A leucine in a loop just ahead of a helix is the most distinctive residue of this site, a greasy side chain among small and polar neighbours. The target is an antitoxin Xre-like helix-turn-helix domain-containing protein from Cellvibrio, and the binder is a nanobody. All structures and binding effects here were computed, and none was measured.

Target sequence: MSLLAATIKQQSSSAFTPEHARAALQWLHKMSGADYWNLAVEEQAELLGGIPKRTYHEWKRRALAGEAVELSRDTLERLSLLLGIAKALQIIAPAERAELAYRWFTTPNQNPVFQGLSPKDYAIARGSIEALYTVRRYYDAARG

Starting nanobody: EVQLVESGGGLVQAGGSLRLSCVASGINFGDNYFAWYRQPPGNERDWVATIGKRRTNYADSVKGRFTVSRDNAKNTLYLQMNSLEPEDTATYYCWDFRREIWGQGTLVTVSS

Here is the predicted structure of the unmutated complex.
């Protein structure tokens, strides 16, 4: 137990191994549910770098089956950024309003940097990894 | 070789309407995100509206008066501007989010 828990806790701070990639894909699948980020499959694939839908379905199937998944450095870095964003949002959200941590990522944000989009749609619209860094830095600054 | 070219600007009296076009060349329009911005004389560029695959978003100052639409077959983005006010006077630009490129702009002058 404790090794896997420690591994998951470290995902926001360093590079992933193939075992971390599987766990991160399982995490993203859970976070894509209706009670969390409510992400369509194509939105998930776009956040990971515009991955073809069939390829992304195969990655998810293998990860959910407990199989190792080999991902590019770009995809791994994008997963790390998404984990970091989720962690930052959970830190910012009031303890009694934890659901806000999920809504803020997918609700239109009034900050001019997002140009009328939610942070999620902004990242998808730009498609670049720099857009994910912009979202991460925005929430890091909001933590104060 | 990717270019965005705006057209349709001109002089119009307050209360009037204009329809701007932005034609993209050298790319497939696809489901990419685009935006309209405007730059009033002597001011910074201001966001006007954003259009994605299924959603549009508008700045509060233009909600209900402006409508963005797209024709992917023609690689063309449109901005329909109704109930124009002198404060709408600006050079209007389209913006491609993914490629981070601007068009050259088209001037809209609204006289009182």
């Amino acid at each position: 137990m404790s090794l896997l828990a420690a591994t998951i806790k470290q995902q926001s701070s360093s590079a992933f191994t193939p075992e971390h990639a599987r766990a991160a894909l399982q995490w993203l699948h859970k976070m894509s549910g209706a009670d969390y980020w409510n992400l369509a499959v194509e939105e998930q694939a776009e956040l990971l770098g515009g991955i073809p839908k069939r390829t992304y379905h195969e990655w998810k199937r293998r990860a959910l089956a407990g199989e190792a998944v080999e991902l590019s450095r770009d995809t791994l870095e994008r997963l790390s950024l998404l984990l970091g964003i989720a962690k930052a949002l959970q830190i910012i959200a009031p303890a009694e309003r934890a659901e806000l941590a999920y809504r803020w990522f997918t609700t239109p944000n009034q900050n001019p940097v997002f140009q009328g989009l939610s942070p999620k749609d902004y990242a998808i619209a730009r498609g670049s990894i720099e857009a994910l860094y912009t979202v991460r830095r925005y929430y890091d600054a909001a933590r104060g | 070789e990717v270019q965005l070219v705006e057209s349709g600007g001109g002089l119009v009296q307050a209360g009037g309407s204009l329809r701007l076009s932005c034609v993209a060349s050298g790319i497939n329009f696809g489901d990419n995100y685009f935006a309209w911005y405007r730059q009033p004389p002597g001011n910074e560029r201001d966001w006007v509206a954003t259009i994605g695959k299924r959603r549009t978003n508008y700045a509060d100052s233009v909600k209900g008066r402006f409508t963005v639409s797209r024709d992917n077959a023609k690689n063309t983005l449109y901005l329909q501007m109704n109930s124009l006010e002198p404060e709408d006077t600006a050079t209007y630009y389209c913006w491609d989010f993914r490629r981070e490129i601007w068009g050259q702009g088209t001037l809209v002058t609204v006289s009182s």

Numbering runs sequentially along each chain, without an antibody scheme. The parent is the best design going into each round.

Round 1 made F97W in the binder's CDR3. The starting design had no reliable pose, so Phe97 had no assignable partners. The mutant was predicted to bind more weakly. It had no dependable placement either, leaving the cost of the larger ring unexplained.

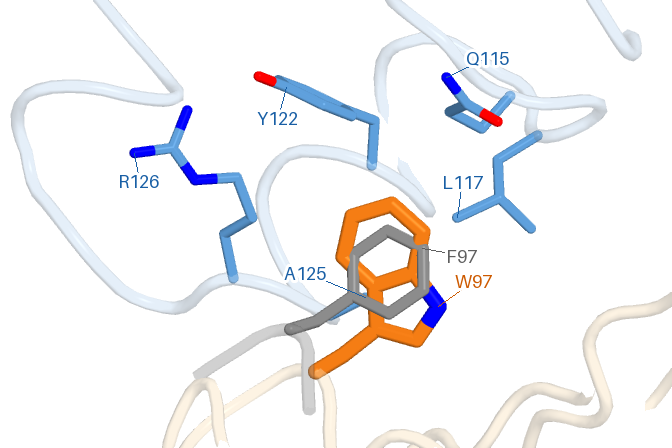
F97W near target Gln115, Leu117 and Ala125, with the old side chain gray, the new one orange and target residues blue. In every panel, a dashed line is a polar contact in that particular model; the text counts only contacts that most of the models share.

Round 2 tried F97S/R98D, replacing an aromatic ring and a positive charge, both with unknown contacts, by a small hydroxyl side chain and an acid. By the model, binding became less likely. The pose stayed uncertain, and neither mutation could be blamed alone.

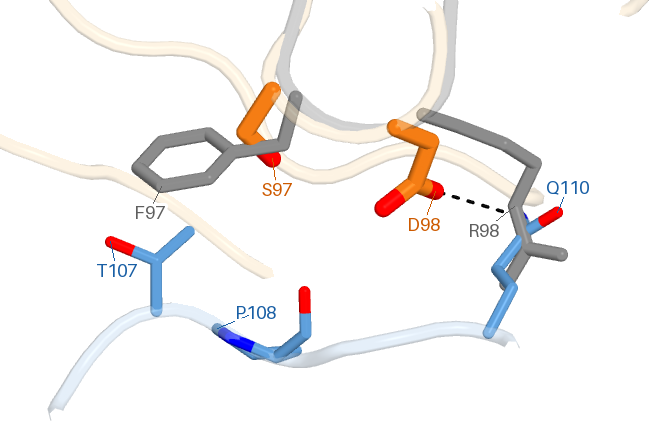
F97S/R98D near target Thr107, Pro108 and Gln110, with the old binder laid onto the new pose.

Round 3 combined R54S/R98K, changing arginines in CDR2 and CDR3 whose partners were unresolved. Predicted binding weakened. The pair removed one positive charge and reshaped another, but no trustworthy contacts showed which mattered.

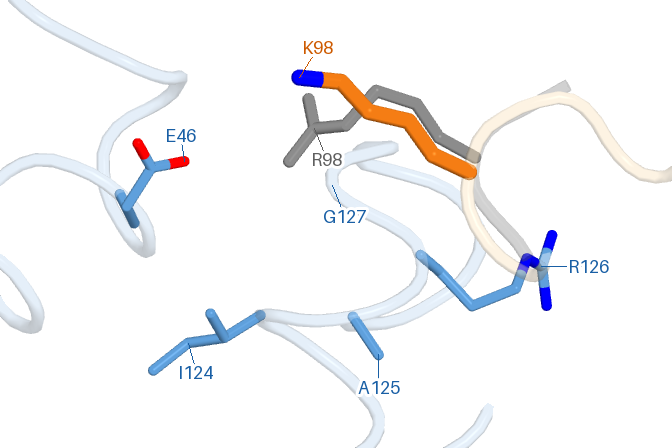
R98K beside target Glu46, Ile124, Ala125 and Arg126.

Round 4 introduced Y33R/R98L, adding a charge to CDR1 and removing one from CDR3. Neither old residue could be placed on the target. The model rated this variant less likely to bind and offered no firm geometry to say why.

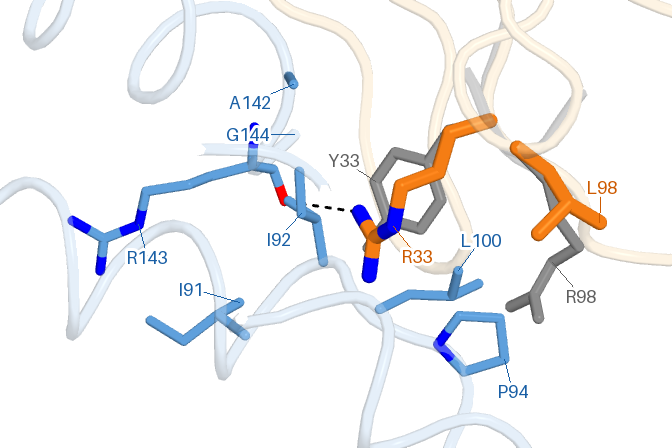
Y33R/R98L near target Ile91, Pro94 and Arg143, with the old binder laid onto the new pose.

Round 5 tested R98F alone, with the arginine's contacts still unknown. The design was predicted to bind more weakly. The position may prefer a charged or hydrogen-bonding group to a ring, though there was no settled pose to check.

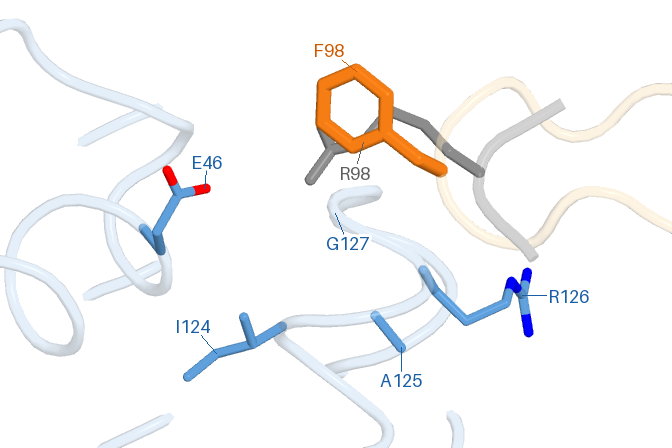
R98F beside target Glu46, Ala125 and Arg126.

Round 6 made F97L, trading the still unplaced ring for a branched hydrocarbon. Predicted binding was essentially unchanged, and the parent was retained. No reliable contacts emerged, but the tie suggested that hydrophobic bulk might matter more here than aromaticity.

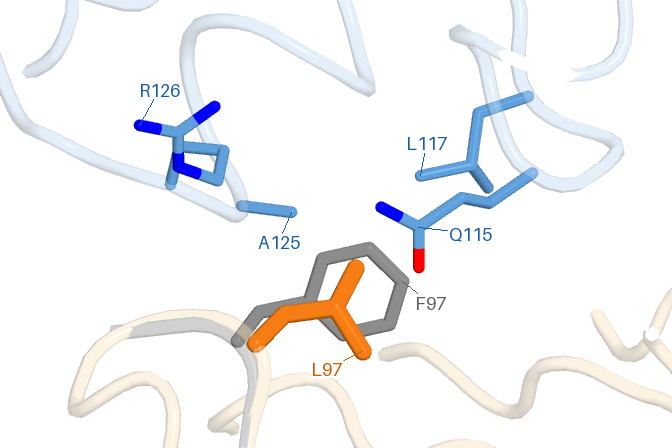
F97L near target Gln115, Leu117 and Ala125.

Round 7 paired N57G/F97S, shrinking a CDR2 amide and the CDR3 ring, neither with defined partners. The result was less likely to bind, by the model. Lost side-chain surface or a floppier CDR2 could have contributed, but the complex remained unresolved.

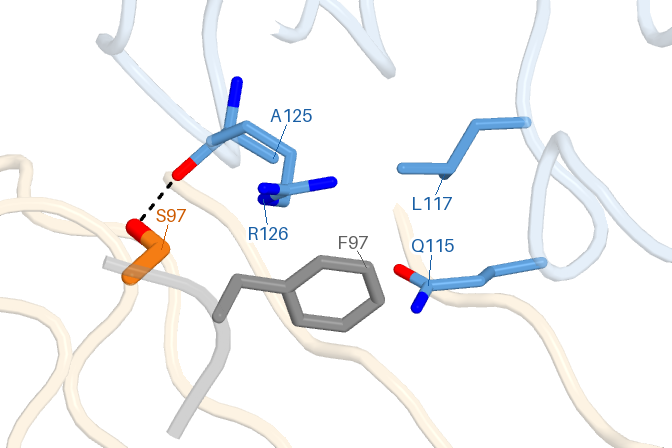
F97S near target Gln115, Leu117 and Arg126.

Round 8 tried F97T, again without knowing what the phenylalanine touched. Weaker binding was predicted. No firm contacts explained it, although threonine is smaller and more polar than the tolerated leucine.

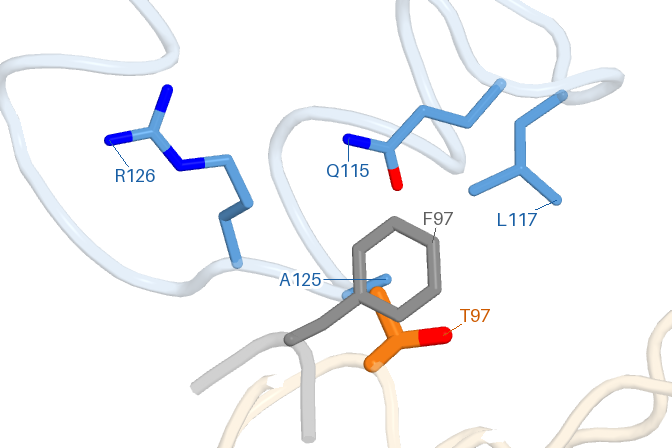
F97T near target Leu117, Ala125 and Arg126.

Round 9 made R55Y in CDR2 of the starting design, where Arg55 had no established contacts. The mutant was predicted to bind more tightly and became the parent. There was now a credible pose, in which Tyr55 lay against target Pro108 and Leu117 and hydrogen-bonded to the backbone of target Gly116. Proline and leucine offer nonpolar surface, which a flat ring probably covered better than a flexible, charged arginine could.

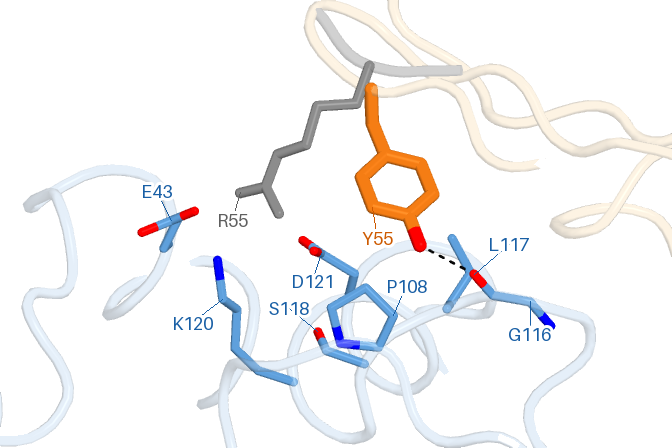
R55Y among target Pro108, Gly116, Leu117, Ser118 and Asp121.

Round 10 added D31K/N57T. Binder Asp31, in CDR1, had no persistent contact, while Asn57 hydrogen-bonded to the backbone of target Gly116. Predicted binding became far tighter, and both mutations were carried forward.

Thr57 kept that bond and also nestled against target Pro108 and Gly116, while Lys31 found no steady partner in this model. Binder Tyr55 exchanged its Gly116 bond for bonds to target Asp121 and the Ser118 backbone, and binder Arg98 gained one to the backbone of target Ala125. Threonine's methyl group plausibly improved the fit to the loop, but the charge reversal may also have suited this acidic site. Neither mutation was tested alone.

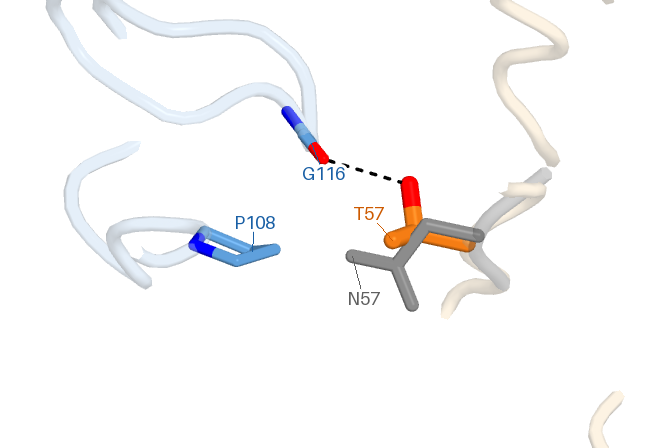
N57T beside target Pro108 and Gly116.

Round 11 made K53R in CDR2, where the lysine had no lasting contact with the target. The model favored the mutant as a tighter binder, making it the new parent. Arg53 formed a salt bridge with target Glu46, in a helix, while binder Arg98 lost its own bridge to that acid. Since the charge was unchanged, the gain probably came from arginine's longer reach and its guanidinium group, which pairs well with a carboxylate.

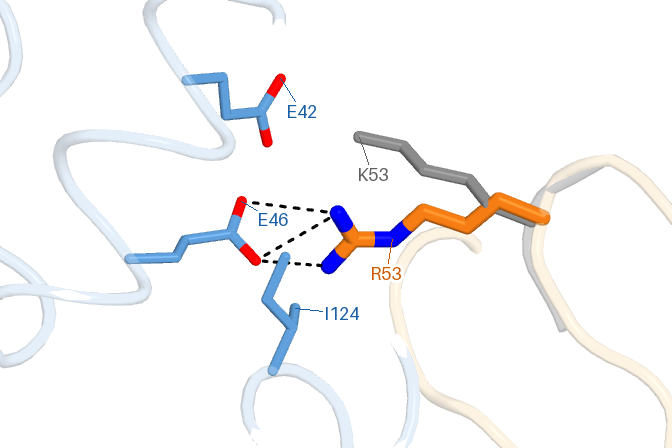
K53R near target Glu42, Glu46 and Ile124.

Round 12 tested Y33I in CDR1. Tyr33 had rested against target Leu117, Asp121 and Ala125 and hydrogen-bonded to Asp121. This variant was predicted to bind far more weakly and was dropped. Isoleucine still touched Leu117 and Ala125 but lost Asp121 entirely, suggesting that hydrophobic contact could not substitute for a ring delivering a hydroxyl to the acid. Binder Arg54 also gained a salt bridge to target Glu43, while coming close to the like-charged target Lys120.

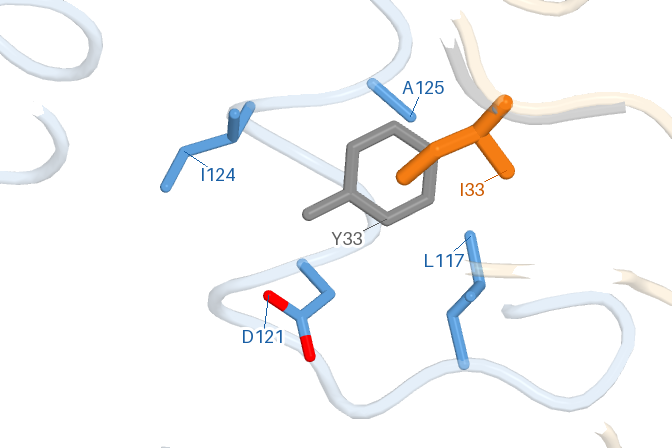
Y33I among target Leu117, Asp121, Ile124 and Ala125.

Round 13 made R53S, replacing the arginine paired with target Glu46. By the model, binding was much less likely, so the parent stood. Serine made no steady contact. Binder Arg98 resumed its bridge to Glu46, and binder Arg54 again approached target Glu43 and Lys120. Those rearrangements apparently could not compensate. Together with the lysine comparison, this pointed to a specific need for arginine at position 53.

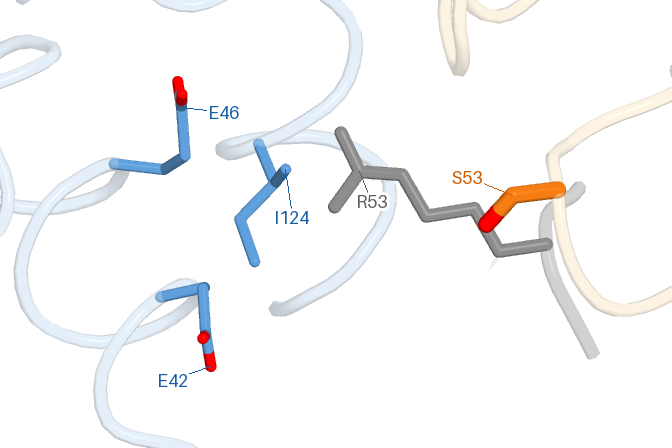
R53S near target Glu42, Glu46 and Ile124.

Round 14 tried Y55R, restoring the original residue. Tyr55 had covered target Pro108, Leu117 and Asp121, with hydrogen bonds to Asp121 and the Ser118 backbone. The reversion was predicted to bind more weakly, and tyrosine stayed. Of those contacts, arginine kept only Pro108. Elsewhere, binder Arg54 made the same shift as before, and binder Arg98 leaned on target Arg126. Arg55 formed no salt bridge with Asp121, so the ring's fit seemed to matter more than complementary charge.

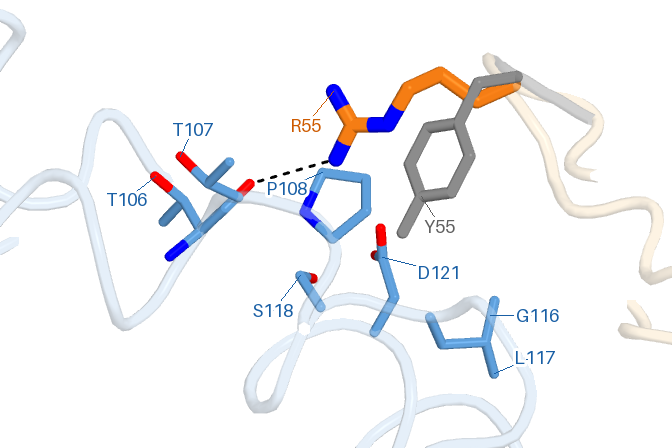
Y55R among target Pro108, Leu117, Ser118 and Asp121.

Round 15 made F97H. In this parent, Phe97 sat against target Gln115, Leu117 and Ala125. Modelled binding weakened, and the mutation was discarded. Histidine kept all three neighbours and added a hydrogen bond to Gln115, while binder Lys31, Thr50 and Glu100 gained contacts with target Glu42, Gly116 and Arg126, respectively. The contacts alone therefore did not explain the loss. Burying a polar ring may have cost more than the bond repaid, consistent with leucine being tolerated earlier and threonine not. Tryptophan may simply have been too large.

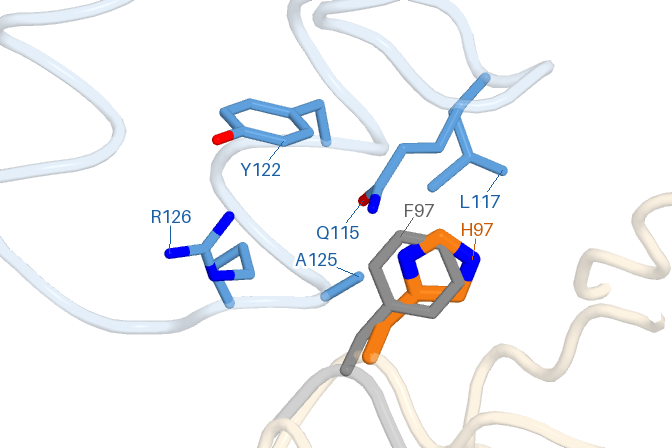
F97H among target Gln115, Leu117, Tyr122 and Ala125.

The best design overall came from round 11. It carried D31K/K53R/R55Y/N57T and was predicted to bind far more tightly than the start, with a confidently modelled interface.

Final nanobody: EVQLVESGGGLVQAGGSLRLSCVASGINFGKNYFAWYRQPPGNERDWVATIGRRYTTYADSVKGRFTVSRDNAKNTLYLQMNSLEPEDTATYYCWDFRREIWGQGTLVTVSS

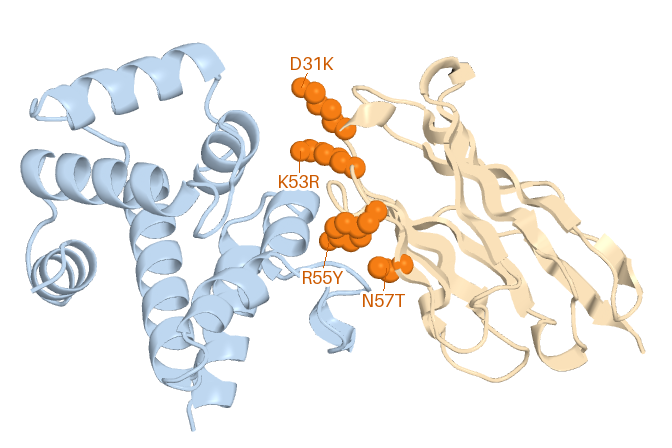
The final complex, with the target pale blue, the binder pale orange and side chains that differ from the start as orange spheres.

The predictions favor a binder that surrounds target Leu117 with nonpolar surface and hydrogen-bonds to the adjoining loop and helix. That means tyrosines at binder positions 33 and 55, both covering the leucine and bonding to target Asp121, and phenylalanine at 97, where leucine tied only in the starting background. They also favor arginine at 53 for target Glu46. Binder Thr57 and Lys31 are supported as a pair, the first against target Pro108 and Gly116, the second bridging to target Glu42 in the final model.

That model also had binder Tyr37, Trp47 and Thr50 bonding to the side chain or backbone of target Gln115, and binder Glu100 pairing with target Arg126, though none of these was varied. Binder Arg98 bonded to the backbone of target Ile124 and Ala125, and every variant replacing it was predicted to bind more weakly, albeit before a pose emerged. The predictions argue against giving up either tyrosine at 33 or 55, shortening Arg53, or putting a small, polar or oversized side chain at 97.